# Minibinder variants against a Streptomyces BlaI/MecI/CopY family regulator

The binder covers a patch of β-strands and neighbouring loops on its target, a BlaI/MecI/CopY family transcriptional regulator from Streptomyces. Nonpolar side chains lie along the strands, while the loops carry acidic ones. All structures here are computed, and each effect on binding is judged from a model's assessment of the interface, not from measurement.

Target sequence: MNHEPQEGFMAIRPFGELESEIMRIVWRQETPVTIHALISMLDGPRTPAYTTVMTVTERLREKGWLSRVKIGRSYHYGADRSADFYTVELMRQALDAATDREGALRHFAARLDPRETTALSQALADPPAAAVPAGPPGSAVPAGPPGSAVPAGPPGSAVPAGPPGSAVPG

Starting binder, 83 residues: SPDLDRLIEMTEETLAAVEAGAPAEEFLRMNAETRDAAEASGEEEAETAANIVQKNLRQNPGNLREVRSLLQWLIEIIKAFKQ

This is the structural model for those sequences.
């Protein structure tokens, strides 16, 4: 993960549009996929060039989102990190970067659907000290029902902050 | 290749354990052993494939259709390395 210097304004950038589509496909597939398979599953009015999909897929691999293995003449790509991991990292990063965290949370909560609201309420009603109790002997007890299905694709322009290490002077 | 044959056999044993109802802790451990055996034998591509499987098994171990598909894929990939 590339850590940008904290001395300047650093935008947290979620996946671009094609990166998002590739990861969504890989996360949905039961087994690793080739570039040709990715191309056949991409949605949109125009199919990207093979070299474009290959370049973006390789960039995702270099960033640690994918691994590849060569089989015959083709590479097969599988996910190294889950969709849940990506979503949680974006949410954490956006919150960490917010100058008005309470305002950001309020607006985000206002946009939840009823199932998301229920899931969040149940998660908050359990002990709030870290989502997982710090090393209790013998178990990691879920703080409530597991999180609901993550939103399809990355959030829009309201991006959760990525991993810690990006700071905006307040 | 006796190392690849062993890795295939180990993966087949993992798949059989899944078919017999083994819990996720067990088949995750079995697949990690296959990955480690691939590493120890210098089978770098088999290690990489097993590691991809390991990471995906950890993400959704209760989806037994996906678990079986990944292990079947791993068997076929290692067989392809013999060629």
């Amino acid at each position: 993960m590339n850590h940008e210097p904290q001395e300047g304004f650093m935008a947290i950038r979620p996946f671009g549009e094609l990166e998002s589509e590739i990861m969504r496909i890989v996360w949905r597939q039961e087994t690793p996929v080739t570039i040709h398979a990715l191309i056949s599953m991409l949605d949109g009015p125009r199919t990207p060039a093979y070299t474009t999909v290959m370049t973006v897929t390789e960039r995702l691999r270099e960033k640690g989102w994918l691994s590849r293995v060569k089989i015959g003449r083709s590479y097969h790509y599988g996910a190294d990190r889950s969709a849940d991991f990506y979503t949680v990292e974006l949410m954490r990063q956006a919150l960490d970067a917010a100058t008005d965290r309470e305002g950001a949370l309020r607006h985000f909560a206002a946009r939840l659907d009823p199932r998301e609201t229920t899931a969040l309420s149940q998660a908050l009603a359990d002990p709030p000290a870290a989502a997982v109790p710090a090393g209790p002997p013998g178990s990691a007890v879920p703080a409530g029902p597991p999180g609901s299905a993550v939103p399809a694709g990355p959030p829009g322009s309201a991006v959760p902050a990525g991993p810690p290490g990006s700071a905006v002077p307040g | 290749s006796p190392d690849l044959d062993r890795l295939i056999e180990m993966t087949e044993e993992t798949l059989a354990a899944v078919e017999a109802g083994a819990p996720a802790e067990e088949f995750l451990r079995m697949n990690a052993e296959t990955r480690d055996a691939a590493e120890a034998s210098g089978e770098e591509e088999a290690e990489t494939a097993a590691n991809i499987v390991q990471k995906n098994l950890r993400q959704n171990p209760g989806n037994l259709r996906e678990v079986r598909s990944l292990l079947q894929w791993l068997i076929e990939i290692i067989k392809a390395f013999k060629q």

The binder meets the target with its third and fourth helices. Each variant is built on and compared with the baseline, meaning the best design so far.

## The Glu30 loop and the adjoining strand

Variant 1 makes the edit E66K in helix 4, where the binder's Glu66 lies against the target's Glu30. The charge reversal is predicted to be highly advantageous, and it enters the baseline. Lys66 still rests on Glu30, but the binder shifts and its Ile52 picks up target Arg68. The likely reason is that two neighbouring negative charges give way to an attractive pair.

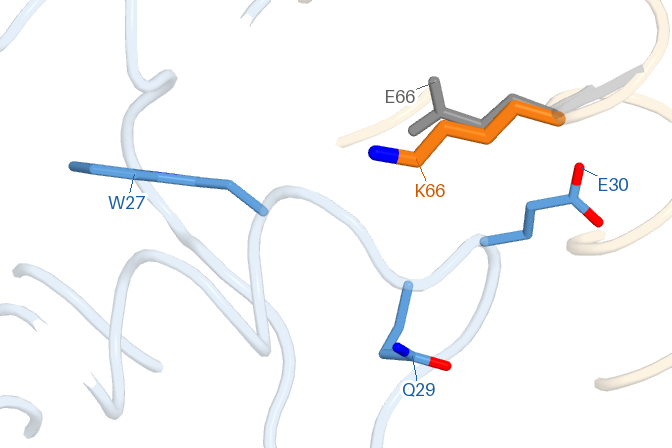
E66K near target Trp27, Gln29 and Glu30, with the old side chain gray, the new one orange and target residues blue. The close-ups each come from a single predicted structure, whose polar contacts are dashed; the text counts only contacts that most of the models share.

Variant 2 is E45M+L70T+W73L. Binder Glu45 and Leu70 only graze the target, whereas Trp73 lies across target Thr31, Pro32 and Val69. The combination is predicted to be severely damaging. No reliable bound arrangement emerges. Losing the broad indole ring that spans loop and strand is a plausible cause, although the other edits may contribute.

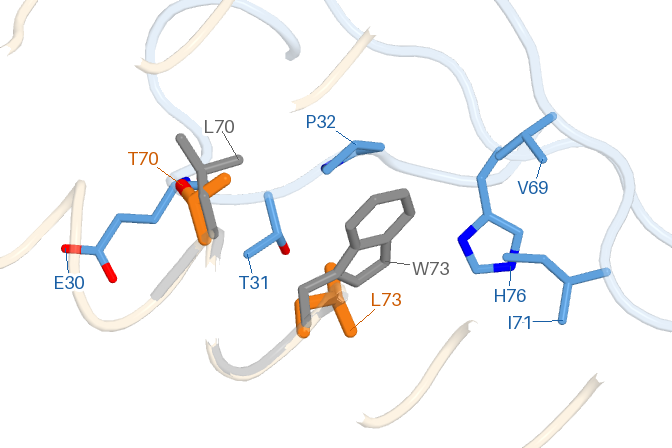
W73L and L70T overlaid on the baseline pose, near target Glu30, Thr31, Pro32 and Val69.

In variant 3, N56Y+L70G+F81L, the binder gives up Asn56, which hydrogen bonds to the backbone of target Ala79, along with the lightly engaged Leu70 and the Phe81 that leans on target Ile71. These edits are predicted to be damaging. In a shifted pose, Tyr56 meets target Glu30, Leu81 keeps Ile71, and binder Gln59 loses target Arg81. The bulky tyrosine may displace helix 3, and glycine may weaken helix 4.

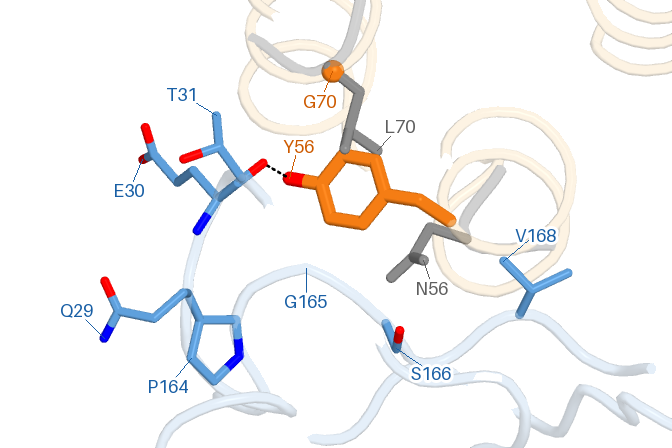
N56Y and L70G with target Gln29, Glu30 and Thr31.

Variant 4, E45Q, removes the charge from a binder residue that just brushes target Val69 and Lys70. It is predicted to be tolerated, with essentially no change, and is not carried forward. Gln45 settles against Val69, but neither that contact nor the lost charge seems to matter much.

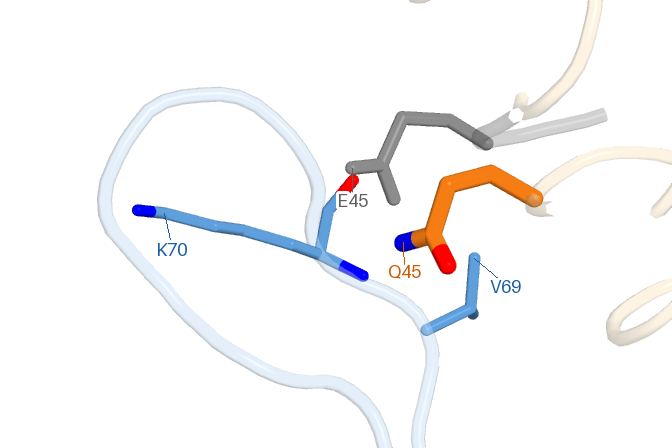
E45Q beside target Val69 and Lys70.

Variant 5 combines N56R+R58Y+W73L. Binder Asn56 bonds to the target's Ala79 backbone, Arg58 has no lasting partner, and Trp73 covers target Thr31, Pro32 and Val69. The set is predicted to be very damaging, and the binder cannot be placed with confidence. W73L is shared with variant 2, which casts suspicion on it without isolating it.

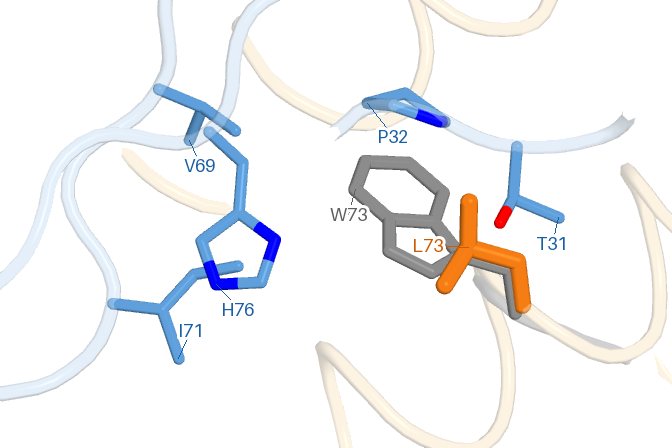
W73L overlaid on the baseline pose, among target Thr31, Pro32, Val69, Ile71 and His76.

Variant 6 changes only that tryptophan over Thr31, Pro32 and Val69, with W73S. On its own, the edit is predicted to be severely damaging. The model finds no convincing complex. A small polar serine presumably cannot cover the nonpolar surface that the indole buries, suggesting that Trp73 anchors the binder.

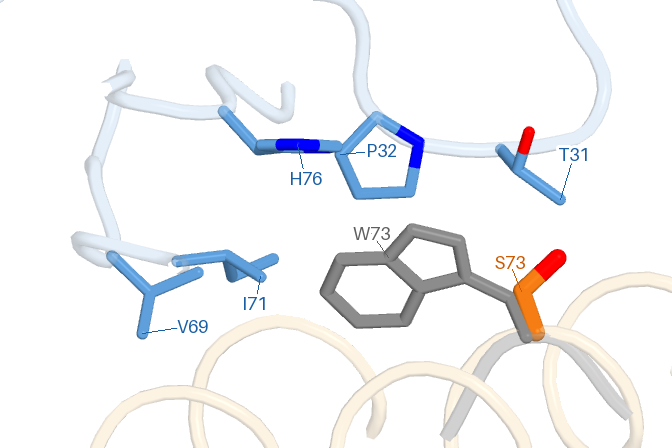
W73S overlaid on the baseline pose, facing target Thr31, Pro32 and Val69.

## The Asp80 loop and the strand surface

Variant 7 is E45Y+K55Y+Q59R. Binder Glu45 is marginal, Lys55 forms a salt bridge with target Asp80, and Gln59 bonds to the Asp80 backbone while touching Arg81 and Ser82. Together the edits are predicted to be highly damaging, leaving the binder's position unresolved. Tyrosine cannot keep the salt bridge, and Arg59 could be repelled by target Arg81, but these effects cannot be separated.

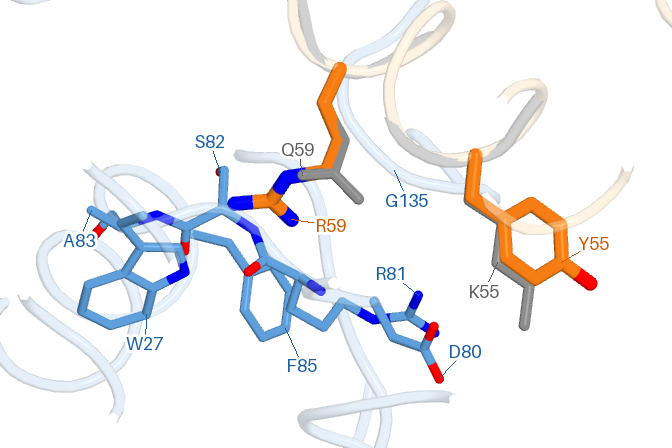
Q59R and K55Y overlaid on the baseline pose, near target Asp80, Arg81 and Ser82.

Variant 8, I52M+N56V+Q59M, alters one face of helix 3. Binder Ile52 sits on target Ser67, Arg68 and Val69, while Asn56 and Gln59 bond to the backbone of target Ala79 and Asp80, respectively. The trio is predicted to be advantageous and joins E66K in the baseline.

Met52 reaches additionally to target Pro32 and Tyr77, Val56 skims Ala79, and Met59 lies along Ala79 through Ser82. As the pose adjusts, binder Lys66 gains hydrogen bonds to the backbone of target Trp27 and Gln29. Wider packing and these new bonds probably outweigh the lost ones, though no single edit can take the credit.

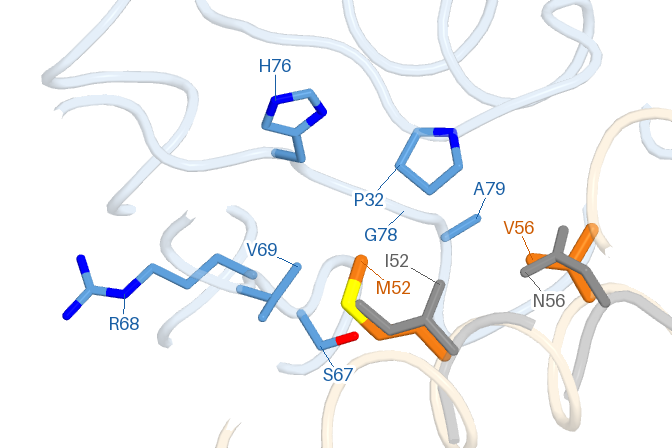
I52M and N56V with target Pro32, Ser67, Arg68, Val69 and Ala79.

Variant 9 introduces A49I+K66R+F81Q. Binder Ala49 touches target Val69, Lys66 engages Trp27, Gln29 and Glu30, and Phe81 rests on Ile71. The result is predicted to be strongly damaging. Ile49 now meets Ile71, Arg66 keeps the Trp27 bond but not the Gln29 bond, and Gln81 has no stable contact. Salt bridges from binder Lys55 to target Asp80 and from binder Arg65 to target Glu30 also disappear. Added bulk at position 49 may push the helices out of register with both loops.

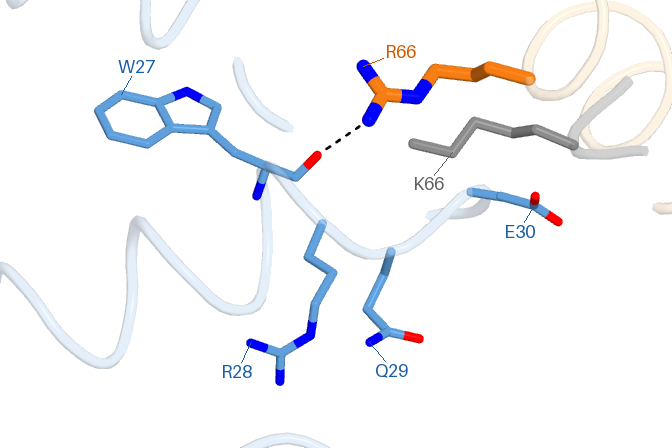
K66R beside target Trp27, Arg28, Gln29 and Glu30.

Variant 10, W73I, replaces the binder tryptophan, which now touches target His76 as well as Thr31, Pro32 and Val69. Isoleucine is predicted to be very damaging here, and no dependable pose results. Hydrophobicity alone is apparently not enough: a short, branched side chain lacks the ring's reach and flat face.

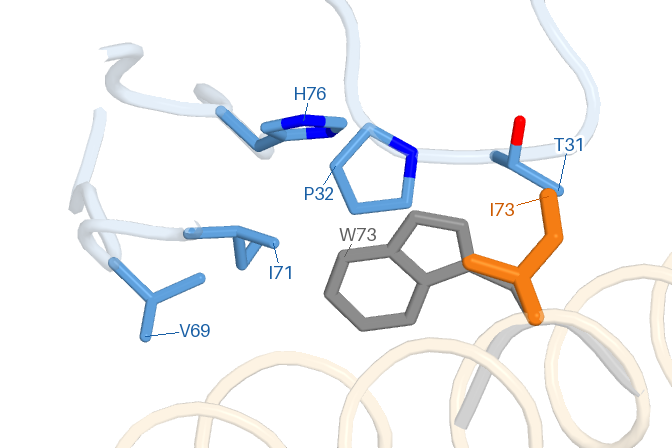
W73I overlaid on the baseline pose, near target Thr31, Pro32, Val69 and His76.

In variant 11, M52L changes the binder methionine that contacts target Pro32, Ser67, Arg68, Val69 and Tyr77. This swap is predicted to be damaging. Leu52 keeps Pro32 and Ser67 and adds Gly78, but leaves the rest. With the binder repositioned, its Ala49 loses Val69, although its Trp73 gains Ile71. Leucine's shape may seat helix 3 less well on the strand around Arg68 and Val69.

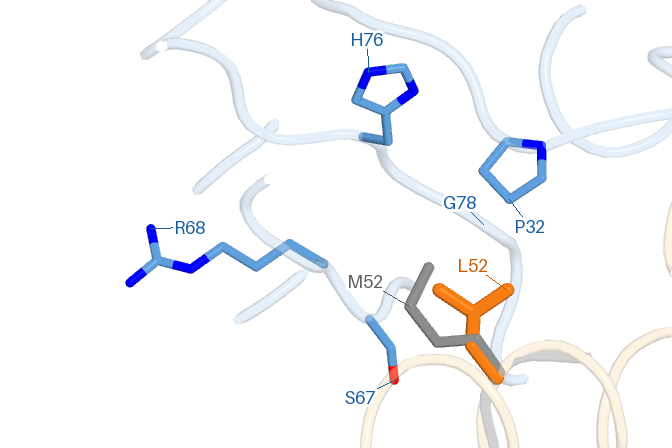
M52L with target Pro32, Ser67, Arg68 and Gly78.

## The charged rim and the Pro32 patch

Variant 12 is R65K+K66V+W73T. Binder Arg65 pairs with target Glu30, Lys66 bonds to the Trp27 and Gln29 backbone, and Trp73 occupies the patch around Pro32. The edits are predicted to be severely damaging, with no well-defined complex. Removing the tryptophan could be sufficient, judging by variants 6 and 10, and valine also cannot supply lysine's side-chain hydrogen bonds.

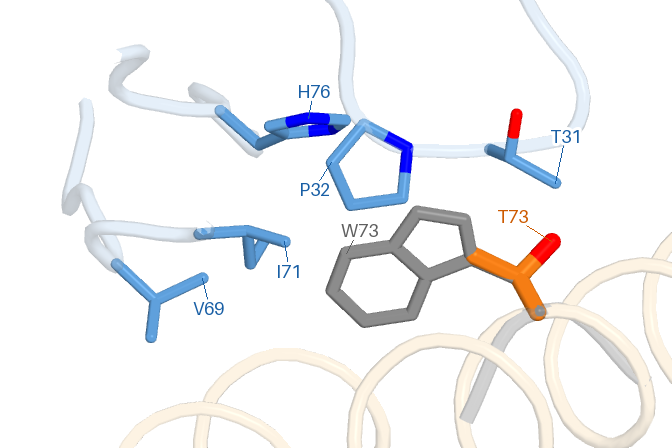
W73T overlaid on the baseline pose, near target Thr31, Pro32, Val69 and His76.

Variant 13, M52I+M59R+K66A, edits binder Met52 on the target's strands, Met59 along its Asp80 loop and Lys66 at its Glu30 loop. This set is predicted to be highly damaging. The binder's placement becomes uncertain. Isoleucine at 52 is compatible with earlier baselines, so the likelier causes are the loss of the Lys66 charge and bonds, or an arginine near target Arg81, as in variant 7.

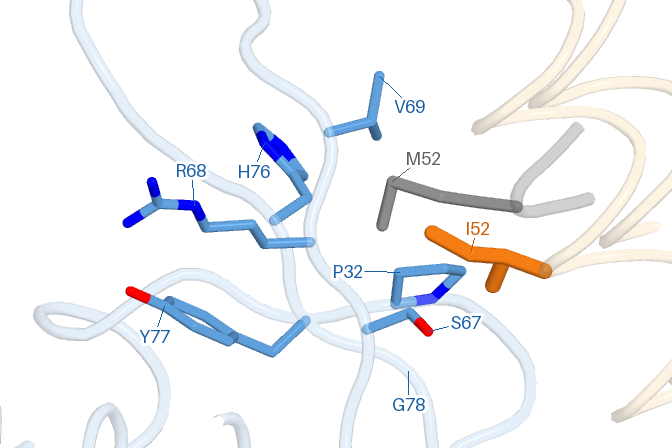
M52I among target Pro32, Ser67, Arg68, Val69 and Tyr77.

With E45K+R65K+K66F, variant 14 changes the binder's peripheral Glu45 and both basic residues that contact target Glu30. It is predicted to be strongly damaging and yields no trustworthy pose. Phenylalanine offers neither a positive charge nor a side-chain donor for backbone carbonyls, and Lys65 may reach Glu30 less easily than arginine. Each edit's share is unknown.

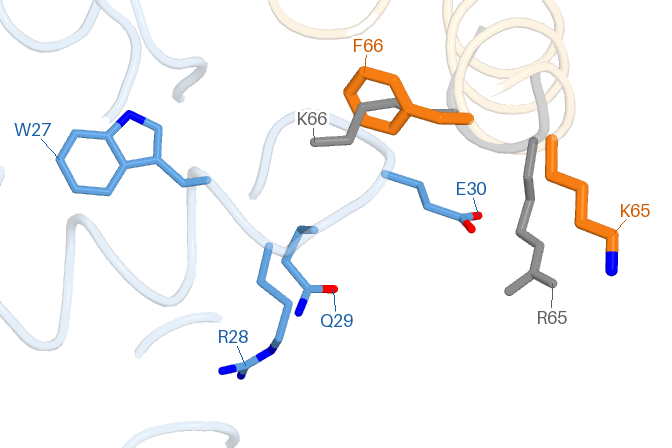
K66F and R65K overlaid on the baseline pose, beside target Trp27 through Glu30.

Variant 15 carries E45Q+N63V+W73F. Binder Glu45 hardly reaches the target, the loop residue Asn63 makes no persistent contact, and Trp73 covers the Pro32 patch. The combination is predicted to be very damaging, and the model cannot settle on a bound position. Since E45Q alone is neutral on an earlier baseline, the smaller ring at 73 is the main suspect. N63V might also disturb the binder's loop.

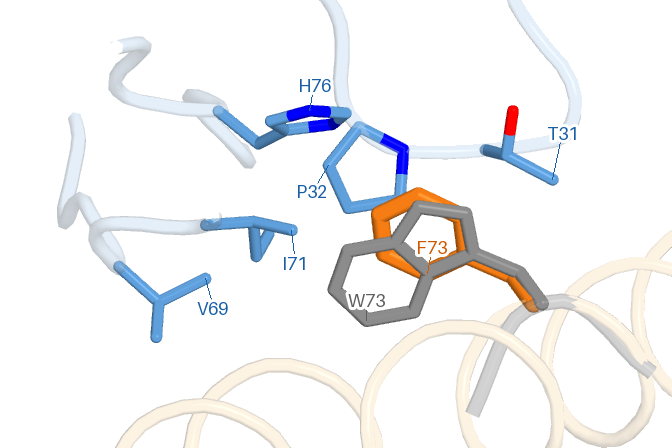
W73F overlaid on the baseline pose, near target Thr31, Pro32, Val69 and His76.

## The Ile71 strand and the interface edges

Variant 16 is M52I+I77A+I78F. Binder Met52 spans target Pro32 and the strands, Ile77 touches target Ile71, and Ile78 has no regular target contact. These edits are predicted to be advantageous, and all three pass into the baseline. Ile52 holds Ser67, Arg68 and Val69, Ala77 still meets Ile71, and Phe78 stays out of the interface.

In the shifted pose, binder Trp73 extends to Ile71. A smaller residue at 77 may make room for this, while Phe78 could alter the binder's own packing. The contacts do not fully explain the gain, since Trp73 also reaches Ile71 in variant 11.

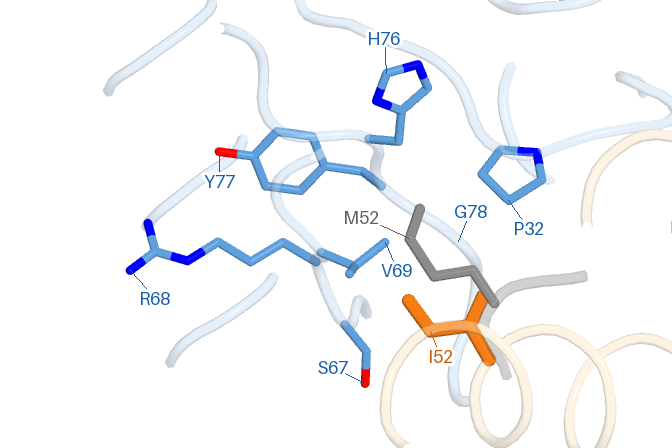
M52I with target Pro32, Ser67, Arg68 and Val69.

Variant 17, I52Y+W73L+F81W, replaces binder Ile52 on target Ser67 through Val69, Trp73 on the Pro32 patch and Phe81 on Ile71. The exchange is predicted to be severely damaging. Tyr52 and Trp81 form hydrogen bonds to the backbone of target Ala79 and Gly72, respectively, but Leu73 retains only Thr31 and Ile71. The binder moves, and its Met59 loses Ala79 and Ser82. Larger rings elsewhere seem unable to make up for the one removed from the centre.

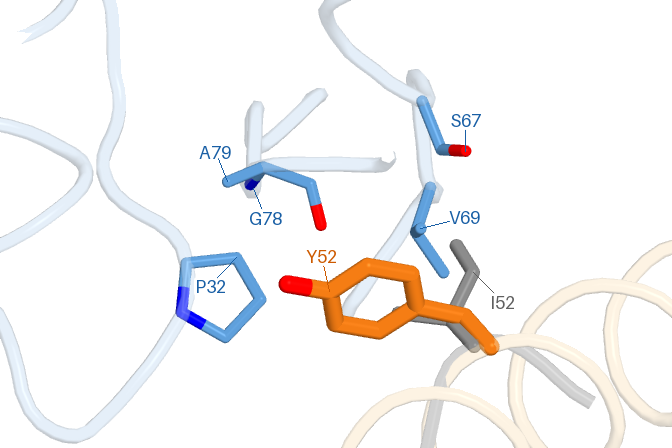
I52Y with target Pro32, Ser67, Val69, Gly78 and Ala79.

Variant 18 makes K55Y+R58I+L70Y. Binder Lys55 pairs with target Asp80, Arg58 lightly brushes Ala134 through Pro136, and Leu70 rests on Glu30. The group is predicted to be strongly damaging. Tyr55 bonds to the target's Ser82 backbone, Ile58 meets Pro133, and Tyr70 bonds to the Gln29 backbone while covering Glu30 through Pro32. However, the salt bridge is gone, binder Ile52 slips off Arg68, and Met59 leaves Ala79 and Asp80. The new contacts probably come at the cost of a better seating of helix 3.

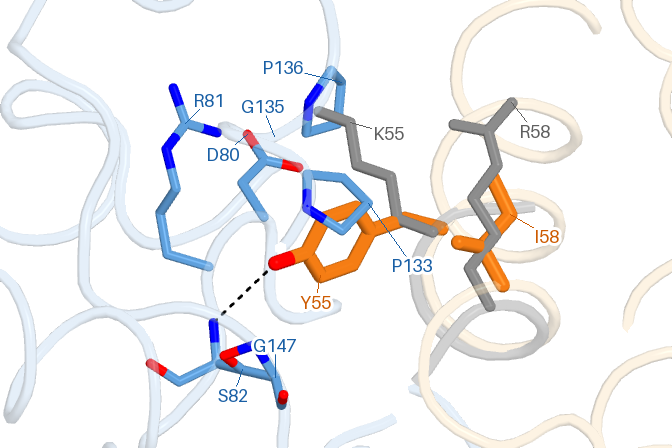
K55Y and R58I near target Asp80, Arg81, Ser82, Pro133, Gly135 and Pro136.

## The whole interface

Variant 16 is the best design overall, with predicted binding far better than that of the start. Its net edits are N56V+Q59M+E66K+I77A+I78F, position 52 having returned to isoleucine.

Final sequence: SPDLDRLIEMTEETLAAVEAGAPAEEFLRMNAETRDAAEASGEEEAETAANIVQKVLRMNPGNLRKVRSLLQWLIEAFKAFKQ

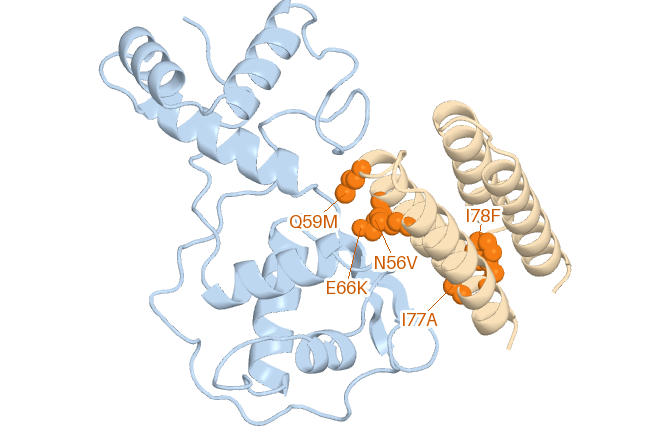
The final complex, with the target pale blue, the binder pale orange and side chains that differ from the start as orange spheres.

The predictions favor a nonpolar centre flanked by positive charges. At the centre, binder position 73 needs tryptophan to span target Thr31, Pro32, Val69, Ile71 and His76. Every variant that replaces it fares far worse, although only serine and isoleucine are tested alone. Beside it, isoleucine or methionine at binder position 52 suits the target's Ser67 to Val69 strand. The best design also places Thr48 and Ala49 against target Val69, and Ala77 and Phe81 against Ile71.

At the target's Glu30 loop, the predictions favor lysine at binder position 66, the only gain traced to a single edit, accompanied by Arg65 and the hydrogen-bonding Ser69. At the Asp80 loop, they favor binder Lys55 for the salt bridge and a flexible, uncharged Met59, though that evidence comes from combined edits.

The choices to avoid are an acid at 66, a smaller side chain at 73 and leucine at 52. With less certainty, the same goes for arginine at 59, tyrosine at 55, and added bulk that wins peripheral contacts while moving the binder off its central ones.